# Side-chain replacements in a minibinder against a class IV adenylate cyclase

The target is a class IV adenylate cyclase from a Desulfurococcaceae archaeon.

Target sequence: MVTSREREVKLQIRDYEKVKETILRAGLKYTDTCLEEDYYYSHPCIDLSTTDEALRARKRRCNSSEHYTITYKGPRLIEESGLKTRLELEVELTSSQWGIIRSIIEKLGFNVVAKVSKARALYTSHCVNAYLDELLGVGFYLELEIKCESGEELVKKILVELSSSAQLVHETYLEICLKTKKCT

Starting binder sequence: RRRTILEEILEEYPNSPAAQAAAQVLAELEAQGDPYIDIPDVLRKLRKRNPGLYRDFVKLYERWLAER

A model of the two together, with the target as the first chain:
Amino acid sequence: MVTSREREVKLQIRDYEKVKETILRAGLKYTDTCLEEDYYYSHPCIDLSTTDEALRARKRRCNSSEHYTITYKGPRLIEESGLKTRLELEVELTSSQWGIIRSIIEKLGFNVVAKVSKARALYTSHCVNAYLDELLGVGFYLELEIKCESGEELVKKILVELSSSAQLVHETYLEICLKTKKCT
Amino acid sequence: RRRTILEEILEEYPNSPAAQAAAQVLAELEAQGDPYIDIPDVLRKLRKRNPGLYRDFVKLYERWLAER
């Protein structure tokens, strides 16, 4: 189980090749590609969307590994830097534990409100991770996650270089999928 | 070399025109010698080349994951 504060920005990609080139020039290295299938839950008596919370079950297959998680995300907070942060409570599980926990959640009255599928290419460095995503059926997005304090300067530099190739997006993938209704 | 998850999906559905089209895109990218090929590259080119086969491939992806 991991407690952390997610700090990230999201951009909609206009020119994928230029974005990838920029990420590589910034010193990030390709490390893996994963397929992710996310089930987002809510409850008729505890509507998580009204409190800006999220409950997610994720199945993730990477080139040589497989991961199953349950994640709670708290309300979004805007930092003075303009970056958005969220509390994350995350546990990694075996396939069977993940299936059982999803059944428990559903037996308690939670329902899947969205299924979000993506192909994610991971580019990593010490303080910044970049996720080049295809949100299946919808489009292409970049997420830049800050892992340590010095990563803020690198992200600002990357954003300047991407001003013509990508556009800042404030919505979560869950919100994009609910709005477009193209996420399967 | 290590088998990718894309290759696993393509091998599971060898008679699907969508899988065949994605396999062709992958082969073309590999032939160009690009050291940074990722799955979004393949899917982006497939989507641009044939949006219908792209949508069919998305259905294969989801079926493949659901069965596992």

All structures and binding outcomes here are computational estimates, and none has been measured.

Mutant 1. The binder carrying R44A and A66F is predicted to improve on the starting design. In binder helix 3, Ala44 gives up the arginine's salt bridge to target Glu17 but still packs against target Tyr16 and Phe140. Phe66, in helix 4, only grazes the target. A small side chain may let helix 3 settle closer, since binder Leu43 now also reaches target Phe140, although the replacements' effects cannot be separated. Both are carried forward.

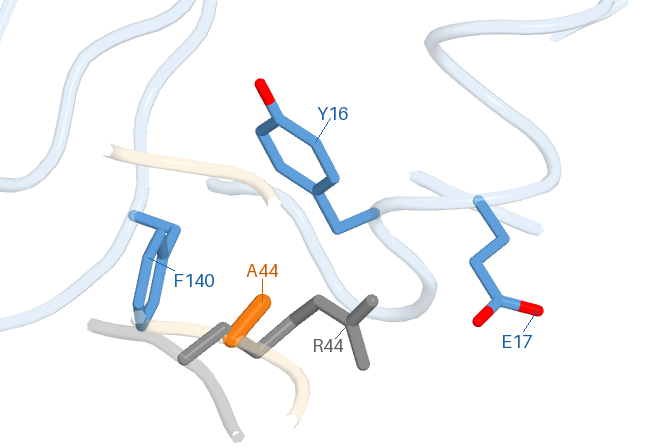
R44A beside target Tyr16, Glu17 and Phe140, with the old side chain gray, the new one orange and target residues blue. The close-ups each come from a single predicted structure, whose polar contacts are dashed; only those that persist from model to model count as bonds in the text.

Mutant 2. Against the best design so far, the P40E, K45Y mutant loses heavily on predicted affinity. No reliable pose emerges. In binder helix 3, Pro40 had nestled against target Tyr16, Ala119 and Ala121, and Lys45 had paired with target Glu17. A carboxylate probably suits the proline's largely nonpolar site poorly, though the lost salt bridge may also matter.

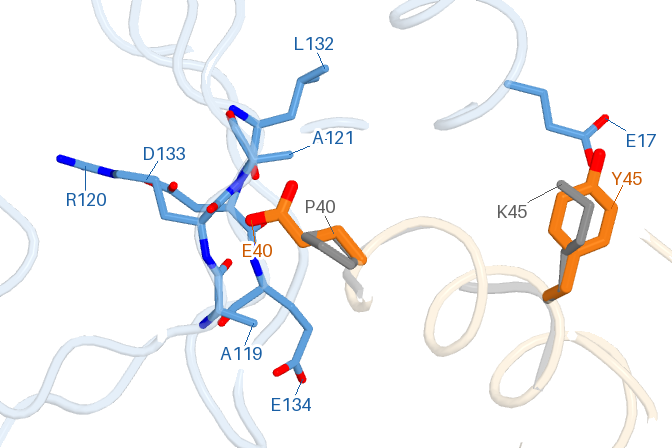
P40E and K45Y laid onto the earlier pose, with target residues including Glu17, Ala119 and Ala121.

Mutant 3. With D34T, D38E, I39V and F66L, the binder appears in the model to bind far less tightly. Its placement becomes uncertain. Binder loop residues Asp34 and Asp38 had formed salt bridges with target Lys20, and Ile39 had rested on target Thr33 and Ala119. Threonine removes a charge and valine shortens a packing group, but no single replacement can be blamed.

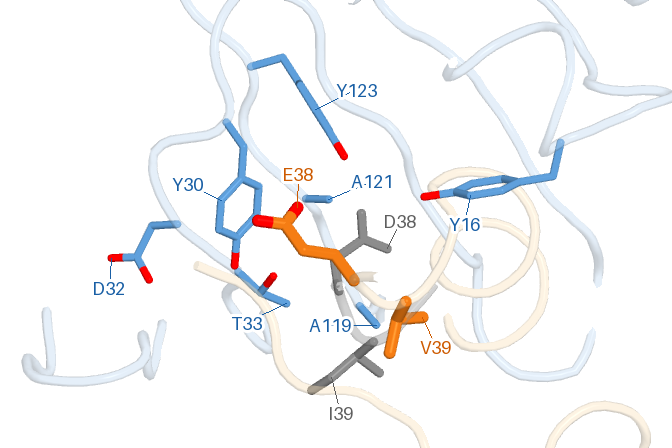
D38E and I39V laid onto the earlier pose, with target residues including Tyr16, Thr33, Ala119 and Tyr123.

Mutant 4. For K45H and Y54E, predicted binding deteriorates sharply relative to the best design so far. The complex has no dependable structure. Binder Tyr54, in helix 4, had packed against target Glu134 and hydrogen-bonded to it. A glutamate there would probably repel that partner, while histidine at binder position 45 is a poor substitute for lysine in pairing with target Glu17.

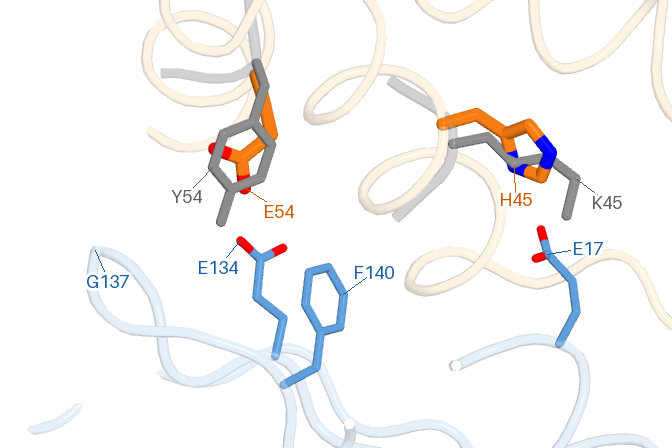
Y54E and K45H, with target Glu17, Glu134, Gly137 and Phe140.

Mutant 5. The I39A, Y61K binder is a large predicted regression from the best design so far. It cannot be placed with confidence. Binder Ile39 had covered target Thr33 and Ala119, and Tyr61, in helix 4, had lain against target Leu35, Ala119 and Leu136. Shrinking one side chain and charging the other plausibly costs too much nonpolar packing.

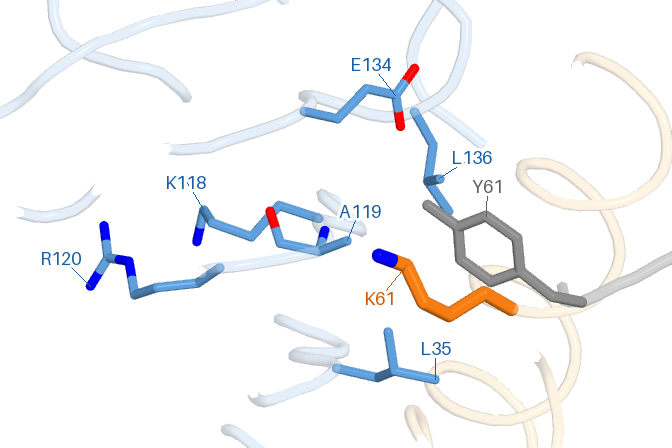
Y61K laid onto the earlier pose, with target residues including Leu35, Ala119 and Leu136.

Mutant 6. Against the best design so far, the D38S, E62R mutant wins by a wide margin on predicted affinity. Binder Ser38 trades the aspartate's polar contacts for packing on target Tyr30, and binder Asp41 gains hydrogen bonds to target Tyr16. In helix 4, Arg62 keeps the contact with target Leu136 and adds hydrogen bonds to the backbone of target Cys183 and Thr184. Arginine's reach and hydrogen-bond donors may suit this end of the target chain, though either replacement could supply the gain. Both are kept.

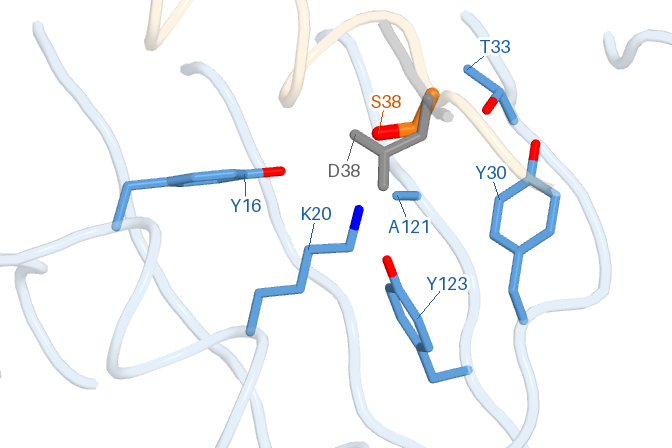
D38S, with target residues including Tyr16, Lys20, Tyr30 and Tyr123.

Mutant 7. With T4M and Y54K, the binder is expected to bind much less tightly. No trustworthy pose is found. Thr4, near the binder's amino terminus, had touched target Asn63, and binder Tyr54 had contacted target Glu134 and Phe140. Lysine complements the glutamate's charge but may be unable to replace the ring's packing; the methionine's share is unknown.

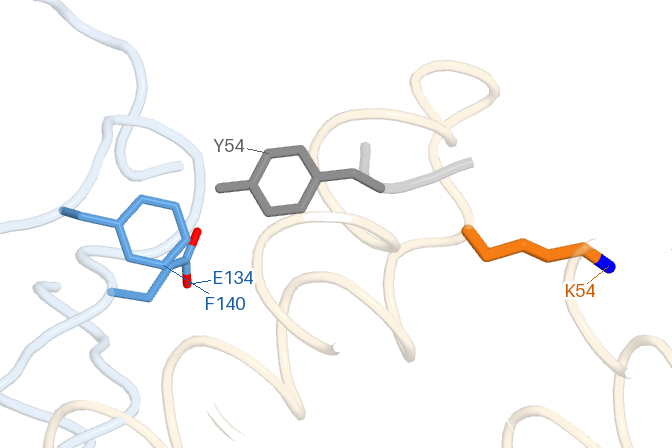
Y54K laid onto the earlier pose, with target Glu134 and Phe140.

Mutant 8. For Y36I, A44G, Y54H and F66M, predicted binding deteriorates. Binder Ile36 still meets target Tyr30, and Met66 lies at the fringe of the interface. His54 retains the hydrogen bond to target Glu134 without the tyrosine's packing, while Gly44 loses target Tyr16 and only brushes Phe140. Thinner coverage of these target rings is a likely cause, and glycine may also loosen the helix.

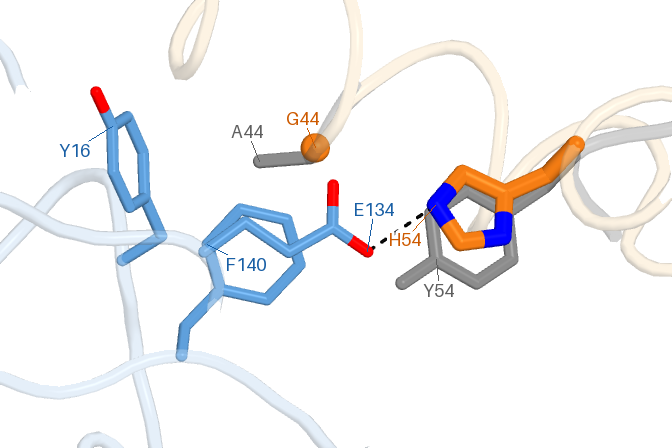
Y54H and A44G, with target Tyr16, Glu134 and Phe140.

Mutant 9. The Q32E, L65M binder shows essentially no predicted change from the best design so far. Binder position 32, in helix 2, has no lasting target contact before or after. Met65, in helix 4, loses touch with target Glu37 but keeps Leu35, suggesting that a similar nonpolar chain can do the same work. Neither replacement is adopted.

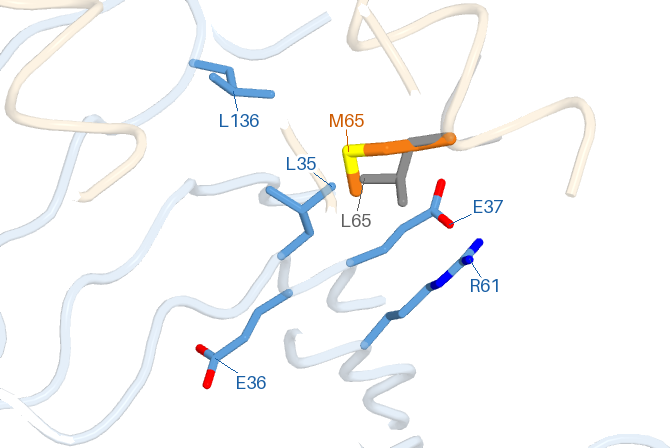
L65M, with target residues including Leu35, Glu37 and Arg61.

Mutant 10. Against the best design so far, the Y54R, V58I mutant loses on predicted affinity. Binder Ile58 packs on target Leu136 as valine did. Arg54 forms a salt bridge with target Glu134 but abandons the packing against Glu134 and Phe140. As in the other mutants at this position, the inference is that a polar partner alone does not replace tyrosine.

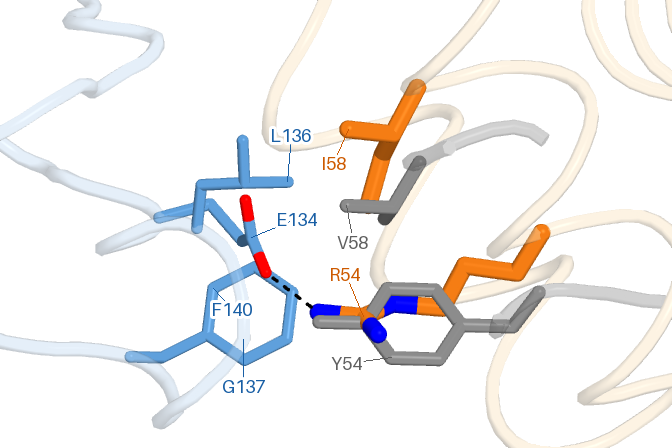
Y54R and V58I, with target Glu134, Leu136, Gly137 and Phe140.

Mutant 11. With A44L and R62W, the binder appears in the model to bind far less tightly. Binder Leu44 touches the same target rings as alanine, so its bulk buys no new partner. Trp62 packs on target Ser117 and Thr184 but forfeits the arginine's backbone hydrogen bonds. That loss may explain the decline, possibly together with crowding by the leucine.

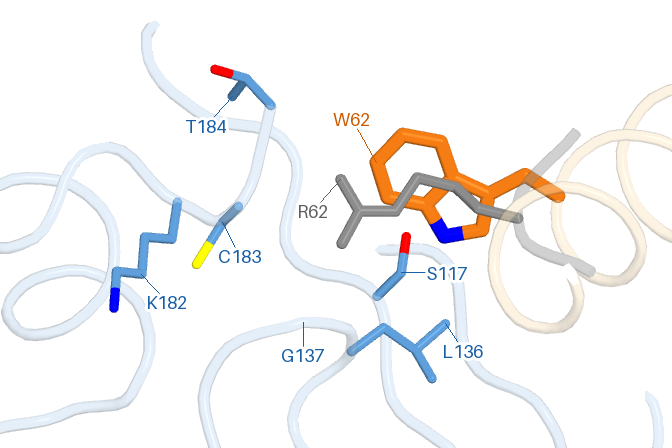
R62W, with target residues including Ser117, Leu136, Cys183 and Thr184.

Mutant 12. For L43I, R47K, V58T and Y61R, predicted binding stays about the same. Binder Ile43 and Thr58 preserve their predecessors' contacts, while Lys47 only skims target Phe140. Binder Arg61 leaves target Leu35 but keeps Leu136 and pairs with Glu134, which binder Tyr54 releases. The new salt bridge may offset these losses, so positive charge at position 61 does not by itself explain mutant 5. The set is not retained.

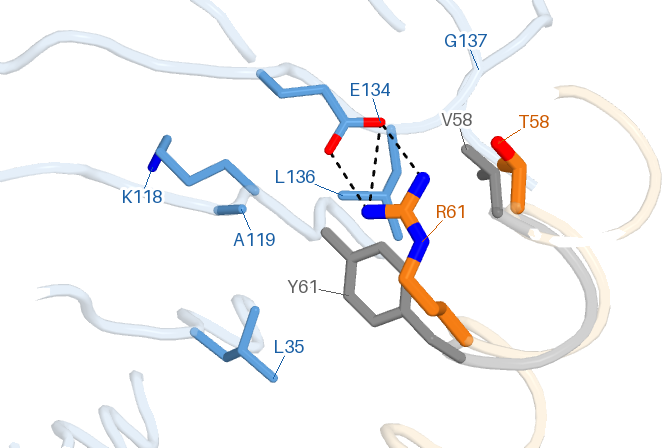
Y61R and V58T, with target residues including Leu35, Glu134 and Leu136.

Mutant 13. The binder with Y36N, L43S, Y61F and W64Y is a predicted improvement on the best design so far. Binder Asn36 stays on target Tyr30, and Phe61 on target Leu35 and Leu136. Ser43 adds a hydrogen bond to target Glu134, and Tyr64 adds one to target Arg61 while still covering Leu35. Binder Pro40 also reaches target Glu134 and Phe140. Hydroxyl groups that engage charged neighbors while preserving packing could account for the gain, though none is tested alone. All four replacements are carried forward.

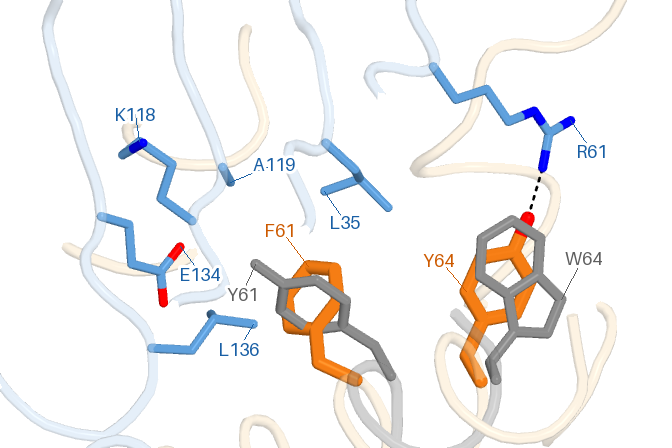
Y61F and W64Y, with target residues including Leu35, Arg61 and Leu136.

Mutant 14. Against the best design so far, the S38L, Y64E mutant loses badly on predicted affinity. Binder Leu38 packs on target Tyr30, Ala121 and Tyr123, but binder Asp34, Pro40 and Asp41 lose contacts with target Lys20 or Ala121, perhaps because the larger side chain displaces them. Binder Glu64 gives up target Leu35 and hardly reaches target Arg61, despite their opposite charges.

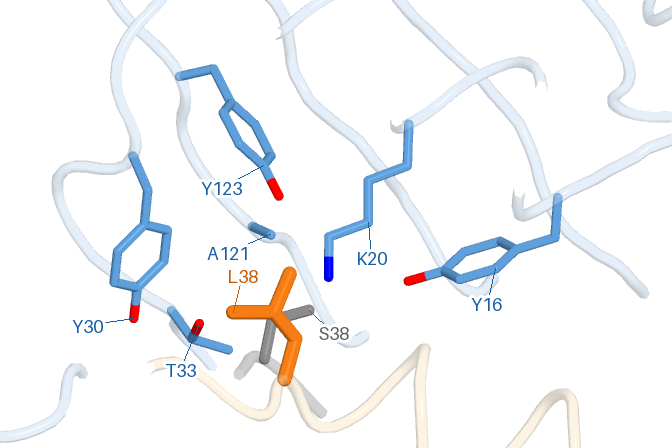
S38L, with target residues including Lys20, Tyr30, Ala121 and Tyr123.

Mutant 15. With N36D and F61L, the binder is expected to bind about as tightly as the best design so far. Binder Asp36 remains against target Tyr30. Leu61 loses target Leu35 but holds Leu136, so a ring seems dispensable here. Neither replacement is kept.

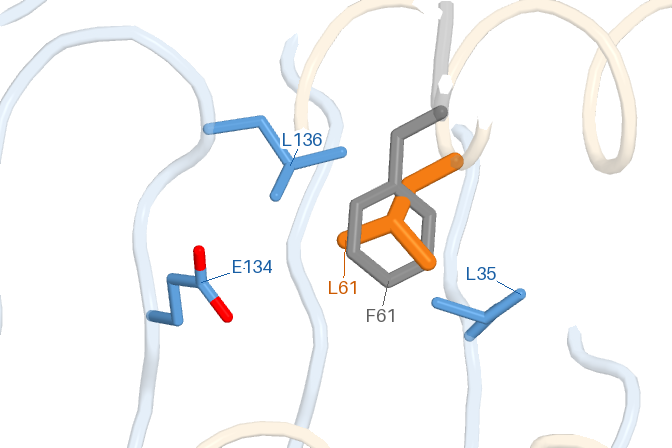
F61L, with target Leu35, Glu134 and Leu136.

The best design overall is mutant 13, predicted to bind far better than the starting design. It carries Y36N, D38S, L43S, R44A, Y61F, E62R, W64Y and A66F.

Final binder sequence: RRRTILEEILEEYPNSPAAQAAAQVLAELEAQGDPNISIPDVSAKLRKRNPGLYRDFVKLFRRYLFER

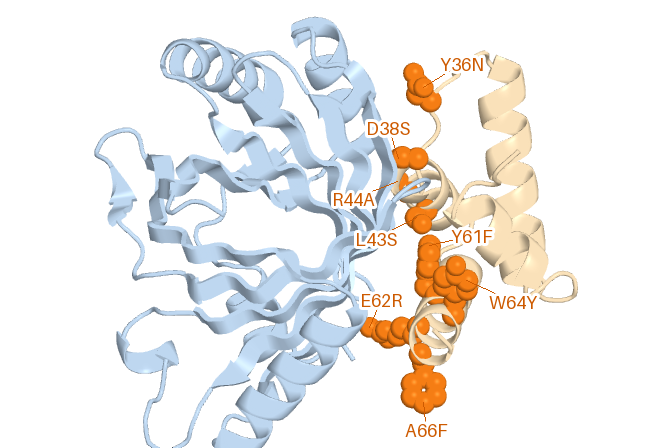
The final complex, with the target pale blue, the binder pale orange and side chains that differ from the start shown as orange spheres.

The predictions favor a binder that covers the target's exposed strands with helices 3 and 4, although every preference is inferred from combined replacements. In helix 3, they favor Ile39 against target Thr33 and Ala119, Pro40 and a small Ala44 against target Tyr16 and Phe140, and Ser43 bonded to target Glu134. A small serine at binder position 38 appears to leave room for binder Asp34 and Asp41 to pair with target Lys20. Binder Ile5, never varied, packs near target Leu35 and Asn63.

In helix 4, the predictions favor Tyr54 for both packing and hydrogen bonding at target Glu134, Arg62 for bonding to the backbone near the target's carboxyl terminus, and Tyr64 between target Leu35 and Arg61. Binder positions 58, 61 and 65 tolerate several side chains that keep contact with target Leu136 or Leu35. The predictions argue against larger residues at binder position 38, glycine or leucine at 44, shortening Ile39, glutamate at 40 or 64, tryptophan at 62, and exchanging Tyr54 for a charged residue or histidine.